Student: The starting design is a 71-residue minibinder: MDVRDLDLSEIRDPEKFAELLREYGVVLVDRYEAESGSTWLYFRSRRDDDGYDEYFALFDADGRLQNFFAA

Its target is a secreted protein from the Colletotrichum orbiculare species complex: MRITTALSALSIVSGAFAGCFTSGEESHPTEANIYFHIWRGCQSWFRPDYKPFESRSICLFDRTGQRWDLVVTHEENQDNALVDRHCYYGLAEQAQCKFGGERRVGPFTFRADPQSGDCPEDVPGVQVVDASGEALAEFDEDVVTASSTEEAT

In silico complex, binder last:
């Protein structure tokens, strides 16, 4: 593709992405491993029982990087339980999108959206998680972008 | 032997990765393949207290390991 890809026409997202957004705040490398934090949310705040149409959110921020809005919304008119791995796959898939994404899978809609700015405070249904400085194991390939991302504590 | 000490930088194949981890008692439990071509692998290993440890791996569409962590 050439510099003419600036043809505004093609911010078209390939159909291979989940529910990827086509514009907005772009995801950036951060201090925190977003997939680790998605899993922790799926073991706690997002689990397990949802009332009809209940929505739960995590605002994850890393003060040296980026804020992520993670949202699970129950879309049906009965109680449902959310399985932890399904929560993880649903949110993690959206977090891979360049601008974040949103997709319904079964009775739940999963949204992961990189944002600028601070997390809101005292909002019902929203948990704020500060991931700054957390140590995480890293096993990425040995290229410059991957080998140094260990967030030592 | 701690699986986190393995040099995994040369692995380009989710199935070979899972086979390698199995040699260290880390067993593949679940696999999710996204429409984008990415693959998530979920593993468990037994602990001495009858519990288990959990691990997630993410491979991109080209088979490169993008993320691996102990949960």
């Amino acid at each position: 593709m050439r510099i003419t890809t600036a043809l505004s026409a093609l911010s078209i997202v390939s159909g291979a992405f989940a529910g990827c957004f086509t514009s907005g705040e772009e995801s950036h490398p951060t201090e925190a491993n977003i997939y680790f934090h998605i899993w922790r949310g799926c073991q706690s705040w997002f689990r397990p029982d949802y009332k009809p149409f209940e929505s739960r959110s995590i605002c994850l921020f890393d003060r040296t990087g980026q804020r992520w809005d993670l949202v699970v919304t129950h879309e049906e008119n009965q109680d449902n339980a959310l399985v932890d791995r399904h929560c993880y796959y649903g949110l993690a898939e959206q977090a891979q999108c360049k601008f974040g994404g949103e997709r319904r899978v079964g009775p739940f809609t999963f949204r992961a959206d990189p944002q600028s700015g601070d997390c809101p405070e005292d909002v019902p249904g929203v948990q704020v998680v500060d991931a700054s400085g957390e140590a995480l194991a890293e096993f990425d390939e040995d290229v410059v972008t991957a080998s140094s991302t260990e967030e030592a504590t | 032997m701690d699986v986190r000490d393995l040099d995994l930088s040369e692995i380009r194949d989710p199935e070979k990765f899972a086979e390698l981890l199995r040699e260290y008692g880390v067993v593949l439990v679940d696999r999710y393949e996204a429409e984008s071509g990415s693959t998530w692998l979920y593993f468990r290993s037994r602990r001495d207290d009858d519990g288990y440890d959990e691990y997630f791996a993410l491979f991109d569409a080209d088979g490169r390991l993008q993320n691996f962590f102990a949960a």

How does the binder sit?

Tutor: All structures and outcomes here are computed, not measured. The binder lays four strands against a largely helical surface. Its W40 rests on target Y88, Y89, A92, E93 and Q96, while its F56, L58 and F69 cover an aromatic patch of target Y35, F36, W39 and Y88. Polar contacts surround these, including a salt bridge from binder D30 to target R85.

Student: Binder S36, in a loop, grazes target Q96. Would S36K tighten or loosen the grip on the target?

Tutor: Loosen it, by prediction. The binder shifts, and the lysine only brushes target C20, E93 and C97. Hydrogen bonds appear elsewhere, to target R103 and E93, so the contacts don't explain the loss.

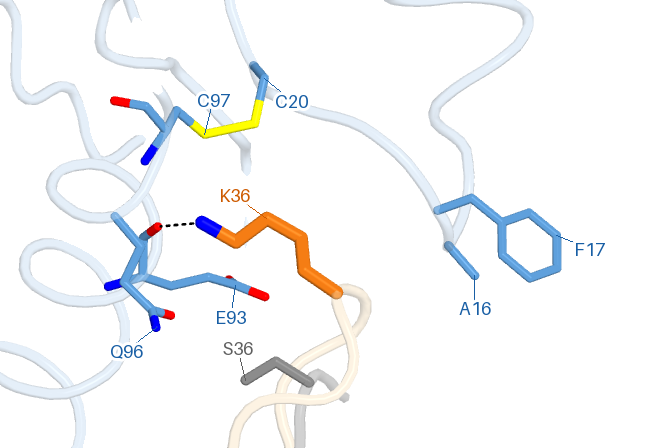
S36K near target E93, Q96 and C97, with the old side chain gray, the new one orange and target residues blue. In every panel, a dashed line is a polar contact in that particular model; the description keeps to bonds found in a majority of the models.

Student: Binder D30 bonds to target R85 and Y89, Y42 leans on that arginine, and N67 meets target N33 and Y35. What happens to binding with D30S, Y42I and N67S?

Tutor: It likely drops sharply. No reliable bound arrangement emerges. Shrinking both partners of target R85 may be responsible, but no mutation is isolated.

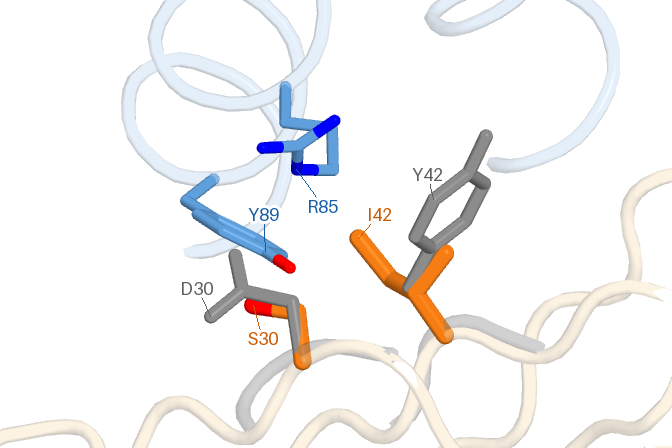
D30S and Y42I laid onto the earlier pose, beside target R85 and Y89.

Student: Do S36L, F56I and F68Y weaken or strengthen the association? Binder S36 skims target Q96, F56 lies against target W39 and Y88, and F68 has no lasting contact.

Tutor: They weaken it greatly in the prediction, leaving the binder's placement uncertain. Losing a ring from the aromatic patch is one possible cause.

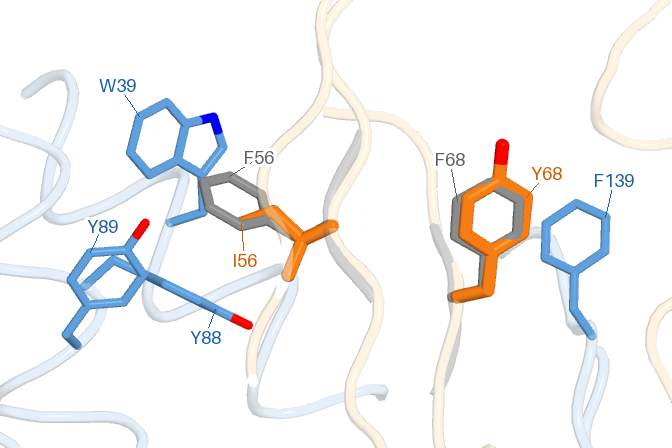
F56I and F68Y on the earlier pose, with target W39, Y88, Y89 and F139.

Student: Would W40E, F56I and N67T tighten or loosen the grip? They replace the central tryptophan and two residues along the target's aromatic patch.

Tutor: Loosen it severely, as modelled, with no dependable pose. Burying a carboxylate near target E93 should be costly, though the other mutations may contribute.

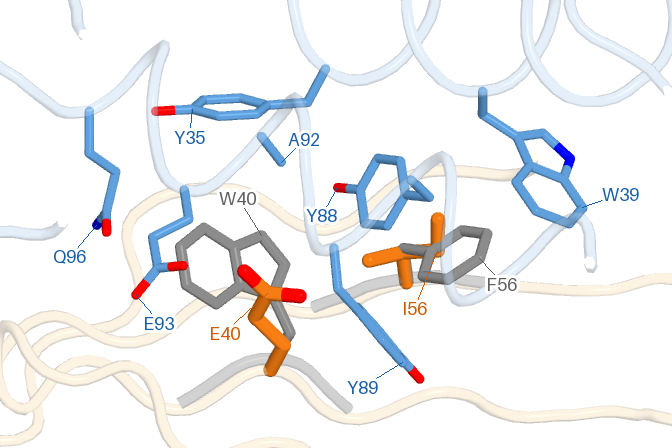
W40E and F56I on the earlier pose, among target W39, Y88, Y89 and E93.

Student: Binder L58, on the third strand, touches target Y35. What happens to binding in the L58F variant?

Tutor: It likely stays put, so the start remains the baseline. The ring reaches target Q96 instead, and the shifted binder gains contacts with target W39 and Y89 while losing some with E93 and Q96. The trade seems to cancel out.

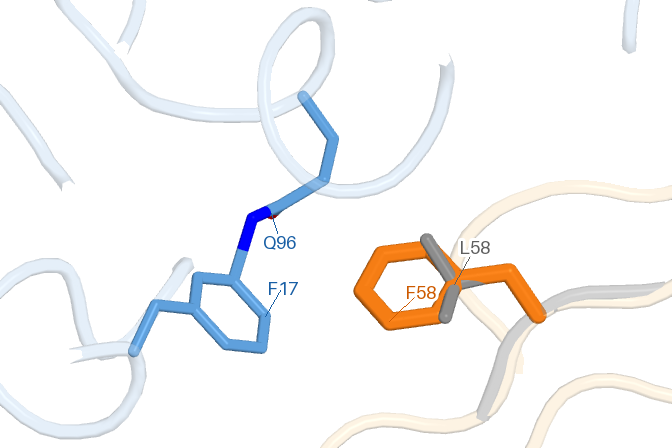
L58F near target F17 and Q96, with the old binder laid onto the new pose.

Student: Binder R4 rests on target F139, W40 fills the centre, and A70 grazes target F36. Do R4L, W40F and A70G weaken or strengthen the association?

Tutor: They are predicted to strengthen it, and this variant becomes the baseline. L4 has no steady contact, G70 still grazes target F36, and F40 keeps the tryptophan's partners in a shifted pose. The smaller ring may fit better, but the credit can't be divided.

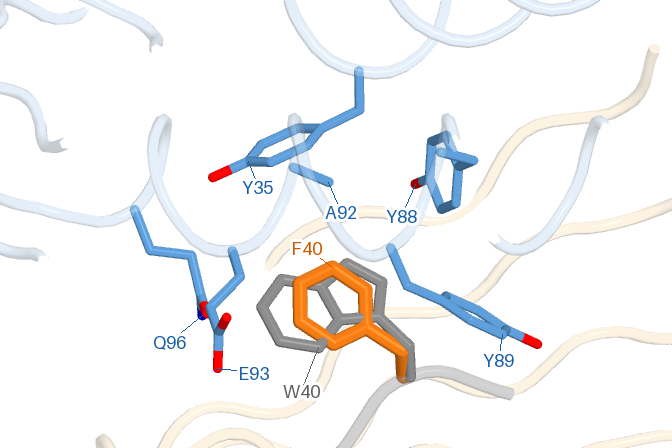
W40F against target Y88, Y89, A92, E93 and Q96.

Student: On the binder's first strand, D30 holds target R85 and Y89, Y32 meets target Y89 and R103, and A34 touches target E93. Would D30S, Y32F and A34G tighten or loosen the grip?

Tutor: A far looser grip is expected, with no trustworthy pose. A charge, a hydroxyl and a methyl group vanish together, plausibly unfastening this strand from the target.

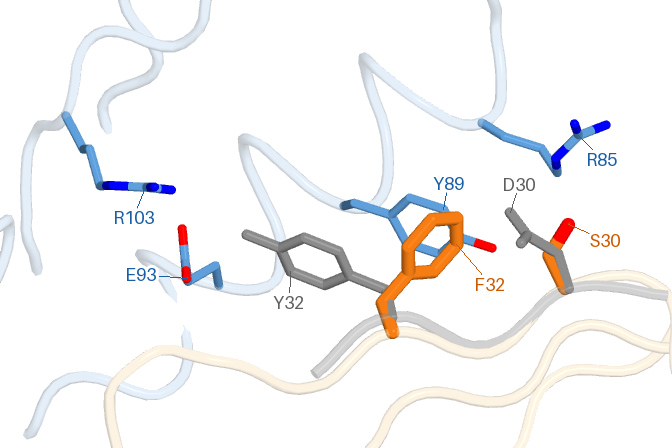
Y32F and D30S on the earlier pose, with target R85, Y89, E93 and R103.

Student: What happens to binding with L8Y and S36N? In the binder's loops, L8 has no steady target contact and S36 just reaches target Q96.

Tutor: It likely goes up, and both mutations join the baseline. Y8 stays off the target and N36 still only skims Q96, but the pose shifts and binder E35 settles against target R103. The benefit may therefore be indirect.

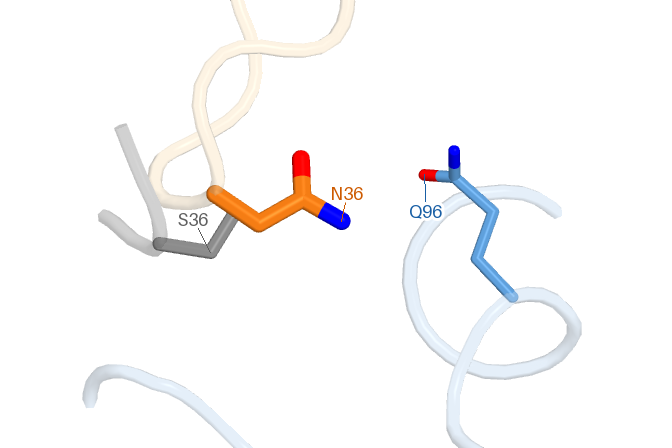
S36N beside target Q96.

Student: Binder E54, on the third strand, brushes target W39 and Q43. Does E54W weaken or strengthen the association?

Tutor: Weakens it, by prediction. The tryptophan finds no stable partner, and as the binder moves, its Y42 gains contact with target W39 while its A71 loses it. The bulk apparently disturbs the fit without adding packing of its own.

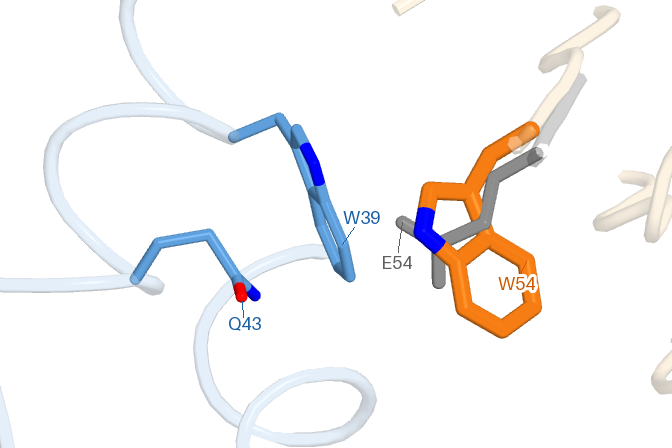
E54W near target W39 and Q43.

Student: Would D30N with F68V tighten or loosen the grip? Binder D30 pairs with target R85 and Y89, while F68 has no regular partner.

Tutor: Loosen it drastically, as computed, with no convincing placement. Asparagine keeps aspartate's size but lacks its charge, which points to the salt bridge, although F68V could also unsettle the binder's fold.

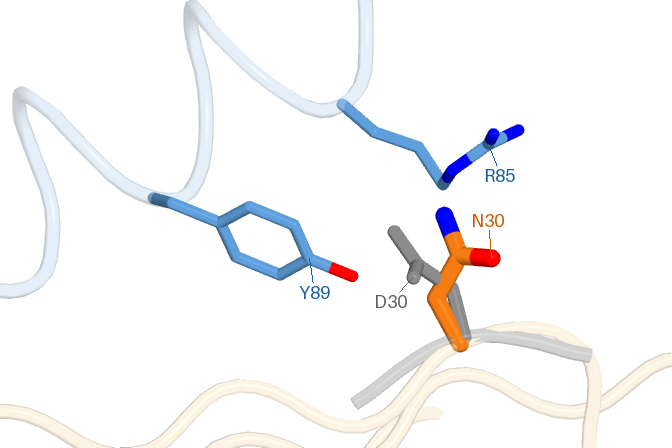
D30N on the earlier pose, beside target R85 and Y89.

Student: Binder L6 lies off the interface, and N67, on the fourth strand, touches target Y35. What happens to binding with L6M and N67D?

Tutor: It likely goes down. M6 stays clear and D67 still touches target Y35, so the contacts offer no explanation. Perhaps a charge is harder to strip of water there than an amide.

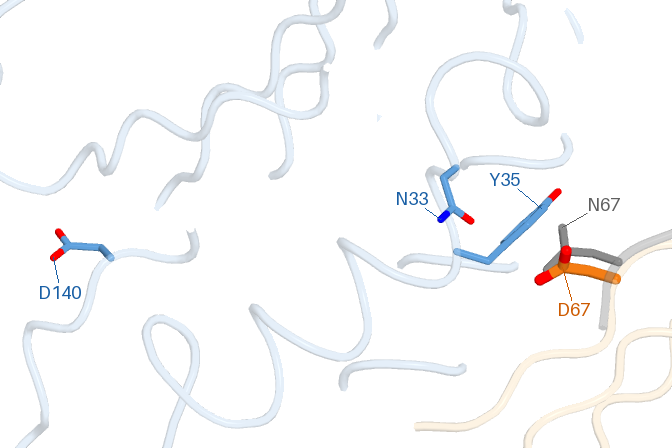
N67D with target N33, Y35 and D140.

Student: Binder F40 sits on target Y88, Y89, A92, E93 and Q96. Does F40Y weaken or strengthen the association?

Tutor: Does neither, in the prediction, so F40 stays. The pose shifts, and the tyrosine hydrogen-bonds to target Q96 and the backbone of A92 and E93. Those bonds may only repay the cost of taking its hydroxyl out of water.

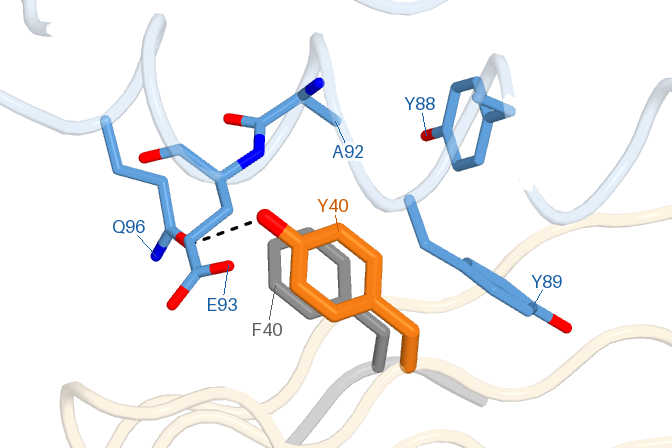
F40Y among target Y88, Y89, A92, E93 and Q96.

Student: Binder R31 grazes target Y89, and F56 presses on target W39 and Y88. Would R31E with F56A tighten or loosen the grip?

Tutor: Loosen it, as modelled. Both positions keep their partners, but alanine covers less surface, and the shifted pose puts binder E54 near target D84. Thinner packing and charge repulsion could both matter.

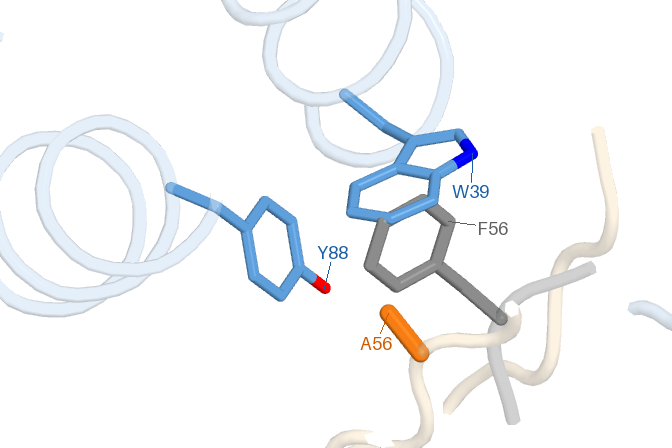
F56A against target W39 and Y88.

Student: What happens to binding with L4H, D30F and Y32F? Binder L4 skims target E141, while D30 and Y32 between them engage target R85, Y89 and R103.

Tutor: It likely falls steeply, and no credible pose is found. Phenylalanines can't supply the salt bridge or side-chain hydrogen bonds, again suggesting that this strand needs polar groups.

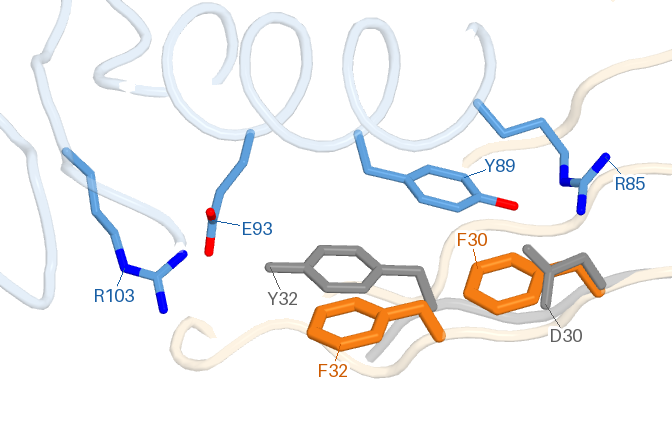
D30F and Y32F on the earlier pose, with target R85, Y89, E93 and R103.

Student: Binder R44, on the second strand, lies close to target R85. Does R44G weaken or strengthen the association?

Tutor: Strengthens it, by prediction, and G44 enters the baseline. Glycine makes no steady contact, and binder A71 leaves target W39 as the pose adjusts. The gain probably comes from removing repulsion between positive charges.

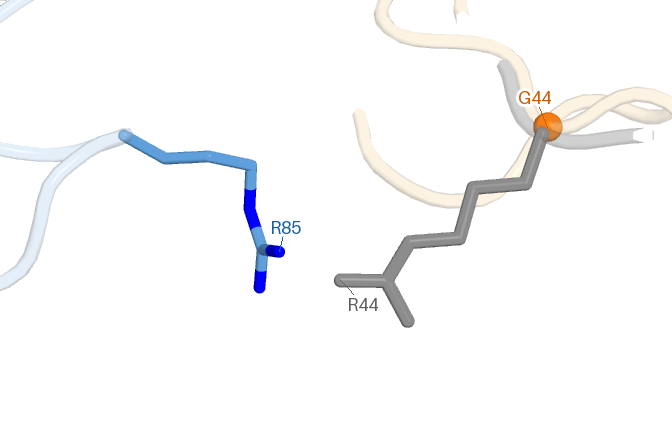
R44G beside target R85.

Student: Binder Y32 rests on target Y89 and hydrogen-bonds to E93 and R103. Binder Y42 touches target R85, and L58 meets target Y35 and Q96. Would Y32Q, Y42F and L58I tighten or loosen the grip?

Tutor: Loosen it greatly, the prediction says. Q32 loses those hydrogen bonds, and I58 loses target Q96. F42 adds contact with target Y88, but binder F40 and F69 slip off that residue. Changes at the edge seem to spread to the centre.

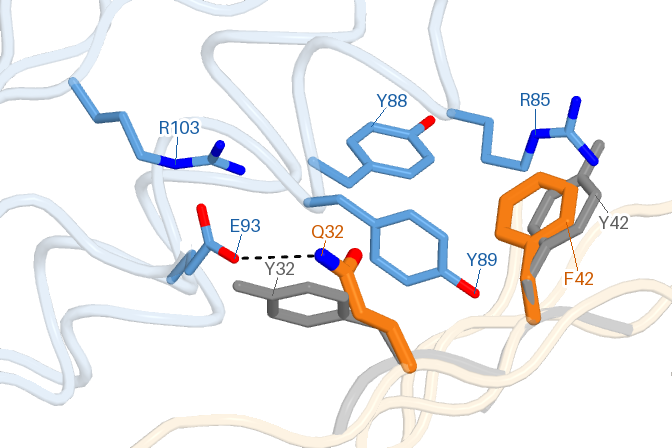
Y32Q and Y42F near target R85, Y88, Y89, E93 and R103, with the old binder laid onto the new pose.

Student: Binder L4 has no steady contact now, and F69 nestles among target Y35, F36, W39 and Y88. What happens to binding with L4A and F69H?

Tutor: It likely goes far down. H69 keeps those neighbours in a shifted pose and even hydrogen-bonds to target Y88, so the contacts alone don't account for it. A more polar ring may suit this hydrophobic patch poorly, though L4A isn't excluded.

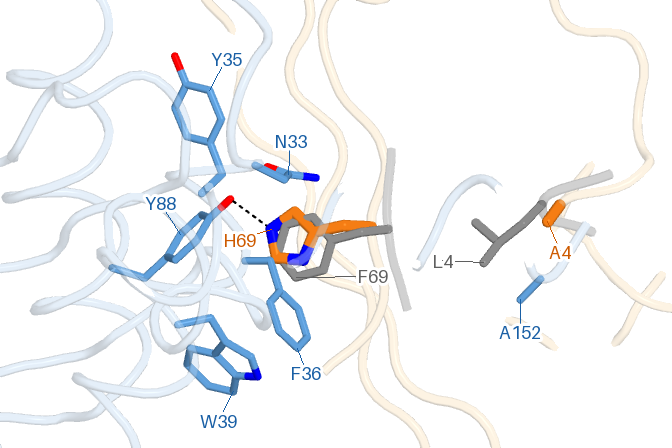
F69H and L4A, with target Y35, F36, W39, Y88 and A152.

Student: Binder N36 now hydrogen-bonds to target Q96, F40 occupies the centre, and Y42 leans on target R85. Do N36S, F40W and Y42F weaken or strengthen the association?

Tutor: A much weaker association is predicted, without a reliable pose. Two mutations restore starting residues, undoing parts of earlier gains. The Y42 hydroxyl may matter too, but Y42F never appears alone.

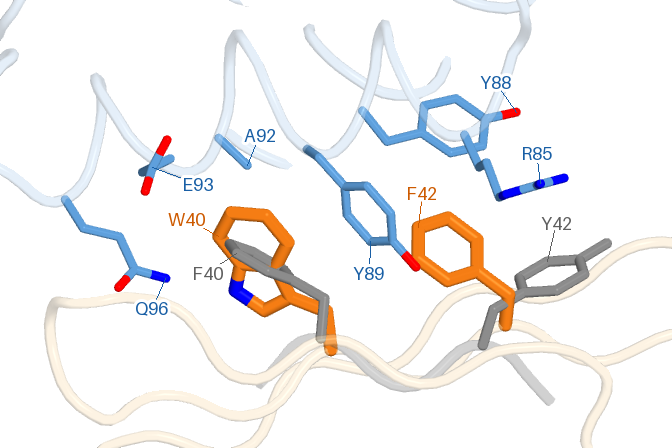
F40W and Y42F with target R85, Y88, Y89, E93 and Q96.

Student: Binder S38, on the second strand, hydrogen-bonds to target Q96. Would S38Q tighten or loosen the grip?

Tutor: Loosen it a great deal, as modelled. Glutamine keeps the bond and presses against target Q96, but the binder shifts and its F40 loses that residue. The longer side chain probably crowds a spot where serine fits.

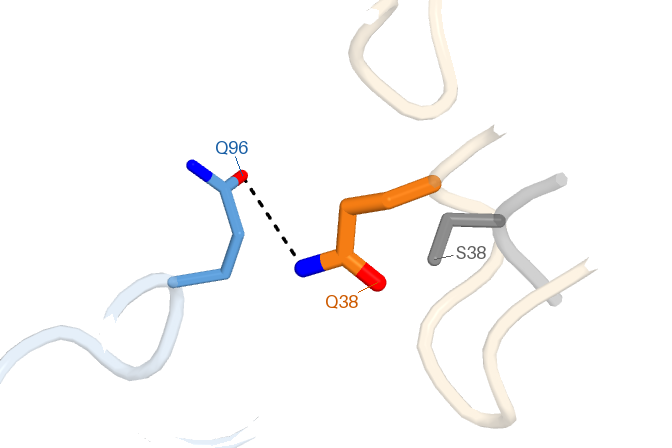
S38Q beside target Q96.

Student: Which design comes out best overall?

Tutor: The one carrying R4L, L8Y, S36N, W40F, R44G and A70G: MDVLDLDYSEIRDPEKFAELLREYGVVLVDRYEAENGSTFLYFGSRRDDDGYDEYFALFDADGRLQNFFGA

It is predicted to bind far better than the start, with a confidently modelled interface.

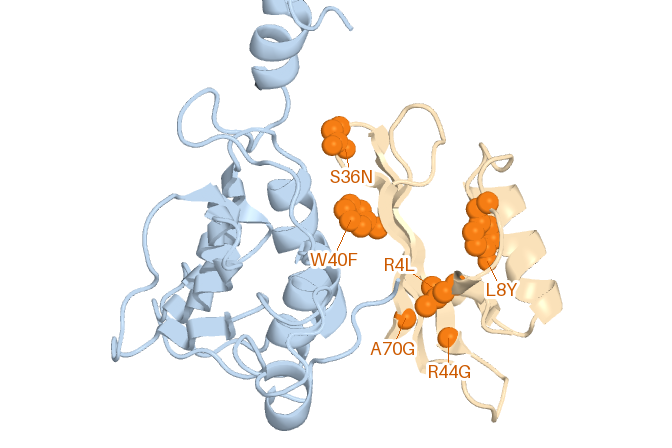
The final complex, with the target pale blue, the binder pale orange and side chains that differ from the start as orange spheres.

Student: So what does this target want from a binder?

Tutor: The predictions favor an aromatic centre: phenylalanine or tyrosine at binder position 40, against the target helix spanning Y88 to Q96, with binder F56 and F69 on the patch around target W39 and Y88. Around it they favor polar anchors, with binder D30 on target R85 and Y89, binder Y32 and E35 on target E93 and R103, and binder N36 and a small S38 on target Q96. Binder Y42 and a neutral N67 look worth keeping, though much of this evidence comes from combined mutations.

They disfavor a positive charge at binder position 44 near target R85, lysine at 36, extra bulk at 38 or 54, and smaller or more polar replacements at 56 and 69. An added hydrogen bond does not by itself improve predicted binding, so preserving the central packing comes first.